# A nanobody against a Streptacidiphilus DUF952 protein

The nanobody covers a surface of the Streptacidiphilus DUF952 domain-containing protein where two helical stretches lie alongside histidine-bearing strands and a loop. Exposed hydrophobic side chains there mix with acidic and basic ones.

Target: MLFHLTPLDAWLEHPDRPYTTPSLALEGFIHCSADEDQALEVANARFRAARGPLMVLLVDEGVLDPPVRWEEAKDGGTYPHVYGPVNRAAVVGMLEVRRDAEGRWASLAVWS

Starting nanobody: QVQLVETGGGSVQAGDSLTLSCAASERLSYFDVIGWYRQVPGKEREPVAALDTSSGSTNYADSVEGRFTISRDNAKNTMYLRMSSLKPEDTAVYYCAAEYNTWYGKRLNYWGQGTQVTVSS

Modelled complex:
Amino acid sequence: MLFHLTPLDAWLEHPDRPYTTPSLALEGFIHCSADEDQALEVANARFRAARGPLMVLLVDEGVLDPPVRWEEAKDGGTYPHVYGPVNRAAVVGMLEVRRDAEGRWASLAVWS
Amino acid sequence: QVQLVETGGGSVQAGDSLTLSCAASERLSYFDVIGWYRQVPGKEREPVAALDTSSGSTNYADSVEGRFTISRDNAKNTMYLRMSSLKPEDTAVYYCAAEYNTWYGKRLNYWGQGTQVTVSS
Repeated sequence: MLFHLTPLDAWLEHPDRPYTTPSLALEGFIHCSADEDQALEVANARFRAARGPLMVLLVDEGVLDPPVRWEEAKDGGTYPHVYGPVNRAAVVGMLEVRRDAEGRWASLAVWS
Repeated sequence: QVQLVETGGGSVQAGDSLTLSCAASERLSYFDVIGWYRQVPGKEREPVAALDTSSGSTNYADSVEGRFTISRDNAKNTMYLRMSSLKPEDTAVYYCAAEYNTWYGKRLNYWGQGTQVTVSS
């Protein structure tokens, strides 16, 4: 299971097309996280100022059309990268990222 | 590949107005900062105007503040530099630029080809 952070607006944009990101266009792949803890770390590093709902997409590698590569970052961690747009059928769940009282992204909750 | 293409440059008289356009091959919201630079032959390229794409905040060089305005049309993937009260000192090649910061902290910069603006006294 891959974890991918997206603003809800980005997920809802062009829902009849595969899902894409700025990083796919500009870096050549979509950034994902291996687990909830990595996803929350990314949420605070890159989405601190996001307005509106921030979501984690749960991506099933077995349904995913583009290849996934696990690649080492400068910090020595290994992260899953999706080399192409995400077919929407591969997204099997969504969680909402919740802020704490200080405005930090602190937990994942079932989206309702 | 990201492409930025400037248009709207030309020759004008001091006191005139001119608007530069920059069309991007990607959505402007994909970049962290968009902006304009200018270069006079023999000098270093200098910042003119910048816009933070997430906040909408703008920033200007002191020499152009109050006279130049950066704006964007996200639907057209186009940014603009509206230049008013032009002075001969504004004569330069104007470049549009975009900045993207990767997840791992590397900064990528994209540049247009440049467009000449000449202001006669």

All structures and binding outcomes here are computational predictions, not measurements. Residues are numbered sequentially along each chain, without an antibody numbering scheme.

At the start, the binder's CDR1 meets target Glu13, Pro22, Ala25 and Leu26, while CDR3 runs from target Leu26 and Glu27 across to His31, Val42, Arg46, Ala73 and His81. Each step edits the parent, meaning the best design so far, and is compared with it.

## CDR3 around the target's histidines

Step 1 makes T102N and W103Q, and the calculation favors the pair. Asn102 keeps threonine's contact with target Glu27 and its backbone hydrogen bond to Arg46, and adds a hydrogen bond to Glu27. Gln103 lies against target His31, Val42 and Arg46, as tryptophan did. Amides may suit this partly polar site, though neither edit is tested alone. Both carry forward.

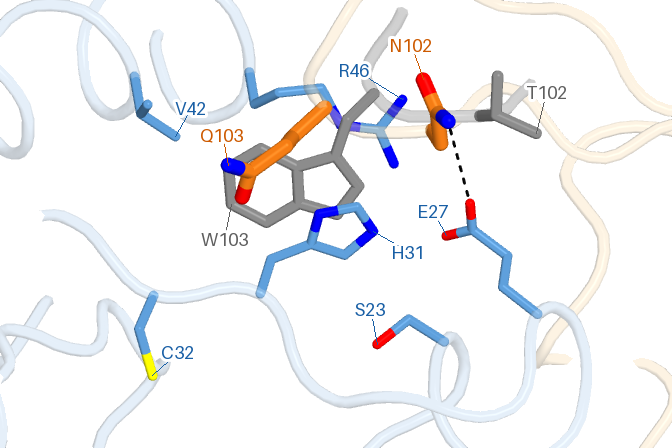
T102N and W103Q near target Glu27, His31, Val42 and Arg46, with old side chains in gray, new ones in orange and target residues in blue. In every panel, a dashed line is a polar contact in that particular model; the text goes by what most predictions agree on, which may be fewer bonds.

Step 2, Y104D with K106D, is also favored. Asp104 preserves tyrosine's hydrogen bonds to target His31 and His81 and its contacts with Ala73 and Tyr79. Lys106 had no stable partner, whereas Asp106 rests against target Lys74 and hydrogen-bonds to its backbone. Negative charge plausibly complements the histidines and lysine, and both aspartates join the parent.

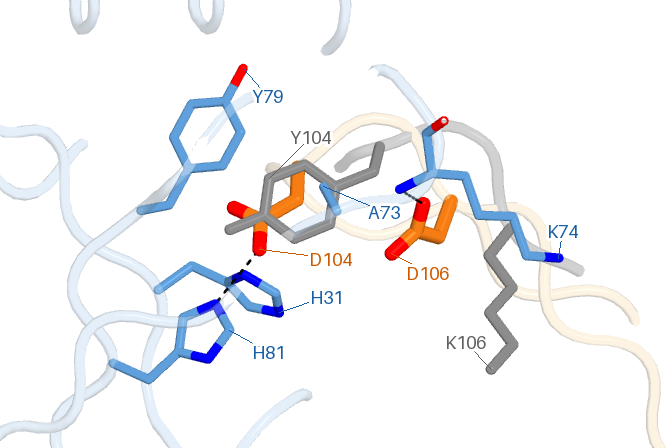
Y104D and K106D with target His31, Ala73, Lys74, Tyr79 and His81.

## Around the target's Glu27 and Lys74

Step 3 combines R27S in CDR1 with L108A in CDR3 and is disfavored. Binder Arg27 only grazes target Glu13 in the parent, while Leu108 leans on target Glu27. Neither shorter replacement holds a contact. Lost reach at either position could be responsible, and the parent stays.

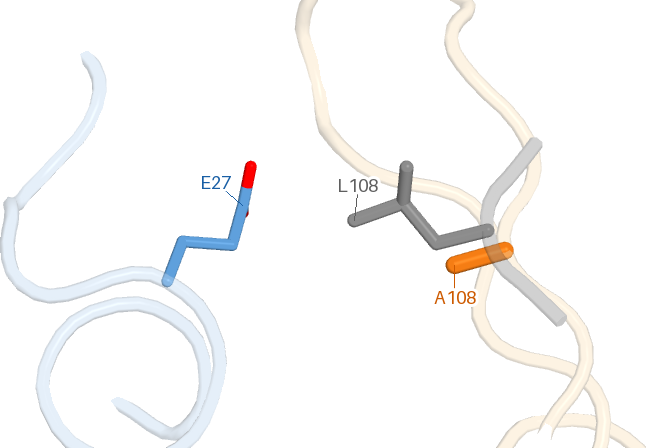
L108A beside target Glu27.

In step 4, N102E and G105Y are strongly disfavored, and the model cannot place the binder with confidence. Glu102 would put a negative charge where asparagine hydrogen-bonds to target Glu27. Tyr105 would add a large ring where glycine made no lasting contact. Repulsion and crowding are both possible, but neither can be confirmed.

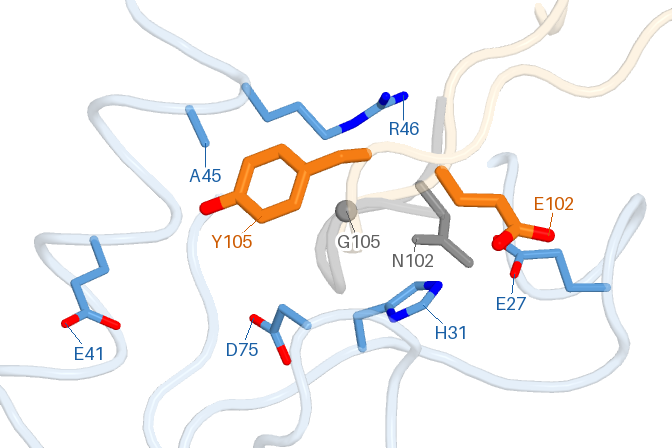
N102E and G105Y with target Glu27, His31, Glu41, Ala45 and Arg46.

Step 5 introduces N102R and D106Y, which the calculation disfavors by a wide margin. Arg102 forms a salt bridge with target Glu27 but gives up asparagine's contact with His31. Tyr106 still touches target Lys74, without the backbone hydrogen bond. Binder Val2, Glu26 and Tyr30 all lose target Leu26, suggesting that the longer side chains shift the fit at a cost the salt bridge cannot repay.

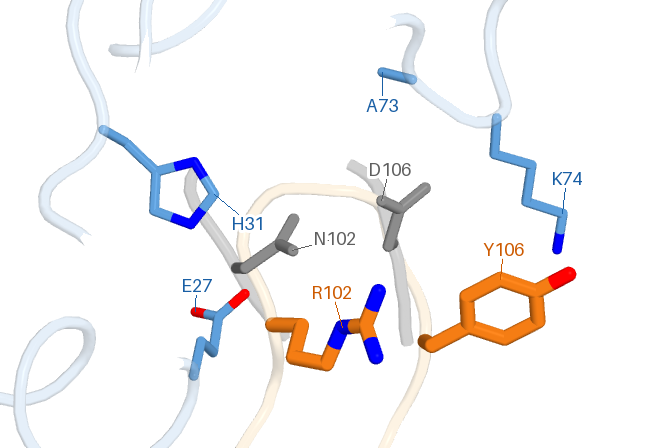
N102R and D106Y near target Glu27, His31, Ala73 and Lys74.

Y30H and D106K, in step 6, are disfavored. Binder Tyr30 spans target Pro22, Ala25 and Leu26, but the smaller histidine reaches only Pro22. Lys106 loses hold of target Lys74, perhaps through like-charge repulsion, and Asp104 drops its hydrogen bond to target His31. Either edit could account for the result.

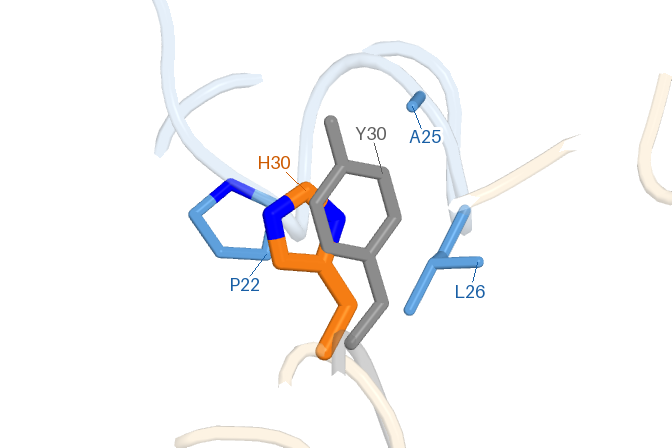
Y30H with target Pro22, Ala25 and Leu26.

Step 7 pairs D106L with L108F, and the calculation shows no clear preference. Phe108 takes over leucine's contact with target Glu27, while Leu106 lets go of target Lys74. The Lys74 contact therefore seems dispensable, unless phenylalanine compensates for its loss. The parent is unchanged.

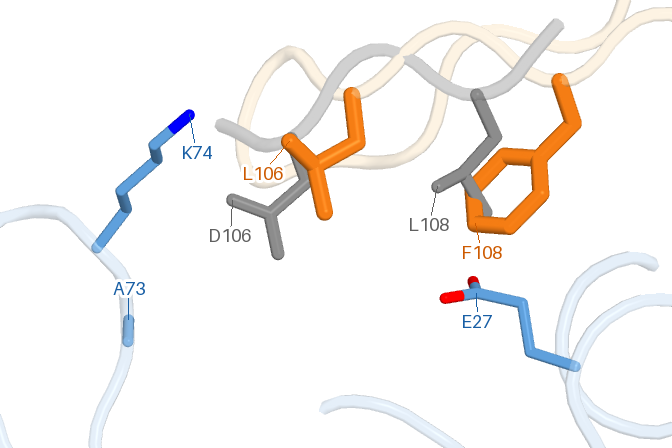
D106L and L108F near target Glu27, Ala73 and Lys74.

## The target's Leu26 and Arg46

Step 8 brings F31W and N101F, a combination the calculation favors. Binder Trp31 sits on target Leu26 as phenylalanine did, offering a broader ring. Asn101 only brushed target Arg46, whereas Phe101 hydrogen-bonds to it through the backbone. Since that bond does not use the ring, the edit may help by positioning the loop. Binder Tyr100 loses its hydrogen bond to target Glu27, and Tyr110 gains one to the backbone of target Leu26. Both edits carry forward, with the credit undivided.

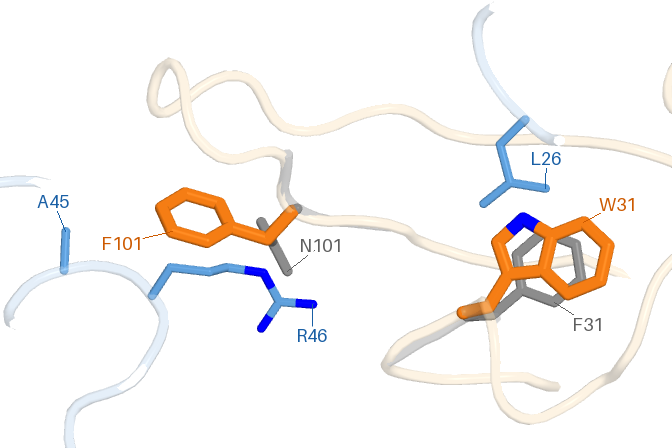
F31W and N101F with target Leu26, Ala45 and Arg46.

## The middle of CDR3 and the Pro22 helix

Step 9 restores two starting residues through N102T and D104Y, and is disfavored. Thr102 touches target Glu27 without hydrogen-bonding to it and no longer meets His31. Tyr104 keeps its hydrogen bond to target His81 but lacks the one to His31. Binder Gln103 also loses a hydrogen bond to the backbone of target Leu5. This polar network appears to work as a unit.

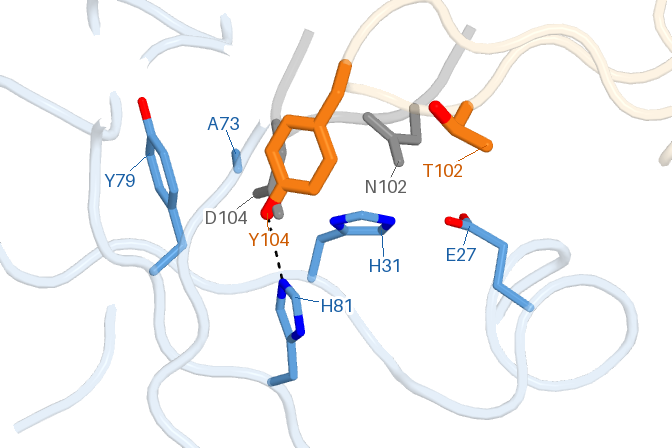
N102T and D104Y with target Glu27, His31, Ala73, Tyr79 and His81.

The calculation strongly disfavors step 10, Y100Q with D106F, and finds no reliable binding pose. The edits remove a ring that lies across target Ser23, Leu26 and Glu27, along with the aspartate beside Lys74. Since Leu106 was tolerated, losing Tyr100 is a reasonable suspect, although the bulk of Phe106 may also matter.

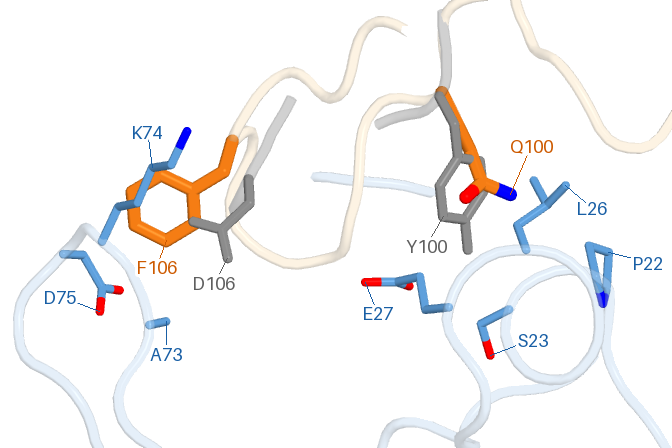
Y100Q and D106F, overlaid on the parent's pose, near target Ser23, Leu26, Glu27 and Lys74.

Step 11, Y30M plus D106S, is heavily disfavored and likewise leaves the binder's placement uncertain. Flexible methionine replaces the flat ring covering target Pro22, Ala25 and Leu26, and serine removes the charge near target Lys74. Together with step 6, this hints that binder position 30 needs its tyrosine, but both steps also alter position 106.

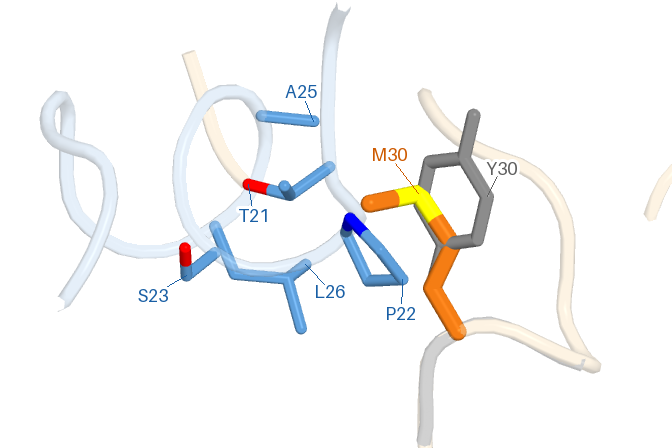
Y30M, superimposed on the parent's pose, with target Pro22, Ala25 and Leu26.

With Y100R and N102T, step 12 is strongly disfavored. Arg100 keeps contact with target Leu26 and forms a salt bridge with Glu27, but loses Ser23. Thr102 lacks asparagine's hydrogen bond to target Glu27 and its contact with His31. At target Arg46, Thr102 gains a backbone hydrogen bond, while binder Phe101 loses its own and Asp32 loses a salt bridge. As in step 5, pairing an arginine with Glu27 seems poor compensation for disturbing the surrounding fit.

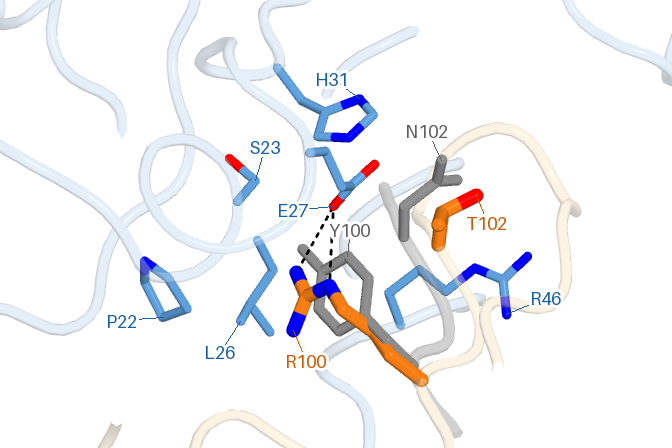
Y100R and N102T near target Ser23, Leu26, Glu27, His31 and Arg46.

## The Val42 helix and the edges of the interface

Step 13 makes G105L and Y110F and is favored by the calculation. Leu105 reaches target Val42 and Ala45, a small hydrophobic patch that glycine left unused. Phe110 exchanges tyrosine's hydrogen bond to the backbone of target Leu26 for nonpolar contact with that residue. Either may help by burying hydrophobic surface, and both enter the parent. The contrast with Tyr105 in step 4 could reflect size or the accompanying N102E.

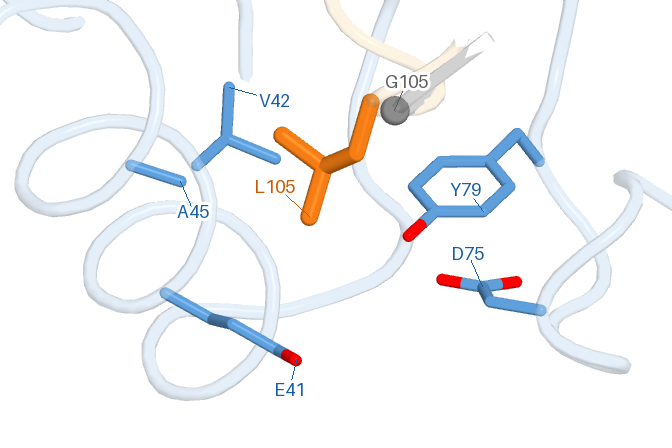
G105L with target Glu41, Val42, Ala45, Asp75 and Tyr79.

Step 14, S57E with L108P, is neither favored nor disfavored. Binder position 57, in CDR2, has no stable contact before or after. Pro108 only skims target Glu27, so leucine's closer contact there appears unnecessary. The edits are not kept.

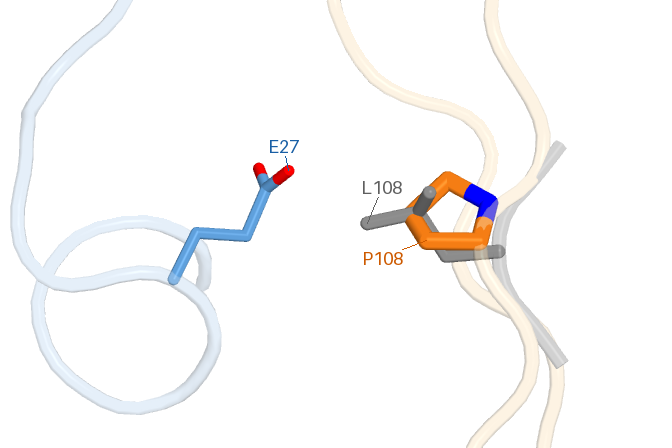
L108P beside target Glu27.

S55D and S57E, in step 15, leave the calculated outcome essentially unchanged. Neither the CDR2 serines nor their acidic replacements settle against the target, which probably explains why the added charge does so little. The parent again stands.

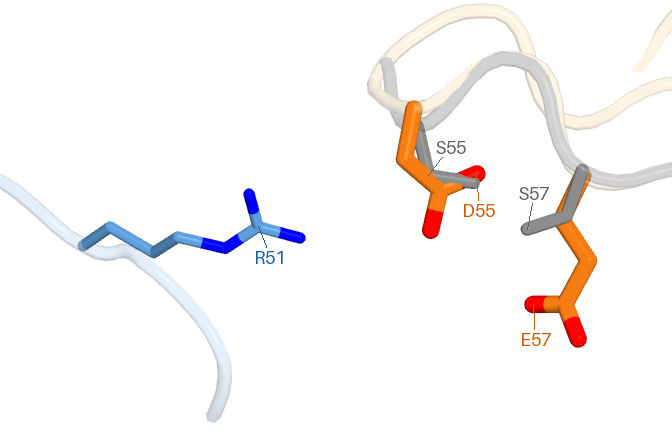
S55D and S57E with target Arg51.

Step 16 combines N102T with D104E, and the calculation disfavors it. Glu104 reproduces aspartate's contacts, including the hydrogen bonds to target His31 and His81. Thr102 again lacks the hydrogen bond to target Glu27 and the contact with His31. Binder Gln103 loses the backbone of target Leu5, and Leu105 leaves target Val42 and Ala45. Threonine or the longer acid may displace the loop.

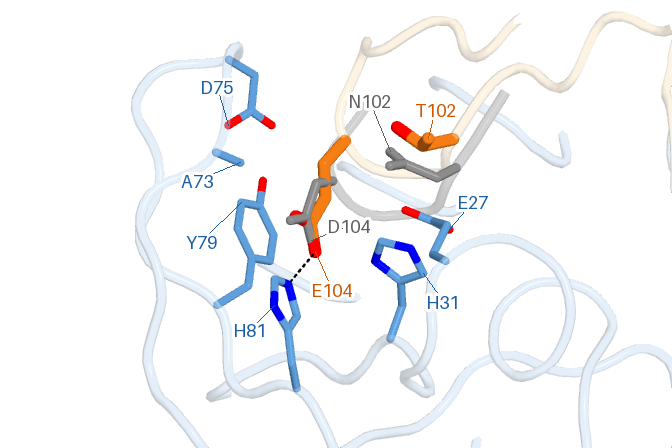
N102T and D104E with target Glu27, His31, Ala73, Tyr79 and His81.

## The whole interface

The best design comes from step 13 and carries F31W, N101F, T102N, W103Q, Y104D, G105L, K106D and Y110F. The calculation strongly favors it over the start and predicts its interface with confidence.

Best design: QVQLVETGGGSVQAGDSLTLSCAASERLSYWDVIGWYRQVPGKEREPVAALDTSSGSTNYADSVEGRFTISRDNAKNTMYLRMSSLKPEDTAVYYCAAEYFNQDLDRLNFWGQGTQVTVSS

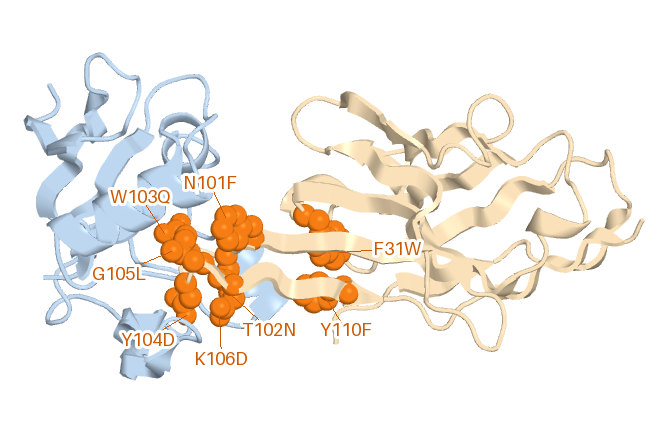
The final complex, with the target in pale blue, the binder in pale orange and side chains that differ from the start as orange spheres.

## What this target wants

The predictions favor hydrophobic cover over the target's Pro22–Leu26 helix, supplied by binder Tyr30, Trp31, Tyr100 and Phe110. In the center they favor compact polar side chains: binder Asn102 at target Glu27, Gln103 at the Leu5 backbone, and Asp104 at His31 and His81. Beside these, binder Leu105 covers target Val42 and Ala45, while Phe101 and Asp32 engage target Arg46. Binder Asp106 suits the neighborhood of target Lys74, though leucine is tolerated in one pairing. Binder positions 55, 57 and 108 show some latitude.

The predictions argue against replacing binder Tyr30 or Tyr100, putting threonine or a charged residue at 102, placing lysine or an aromatic ring at 106, or shortening Arg27 and Leu108 together. Every step changes two residues, so these preferences for individual positions remain inferences.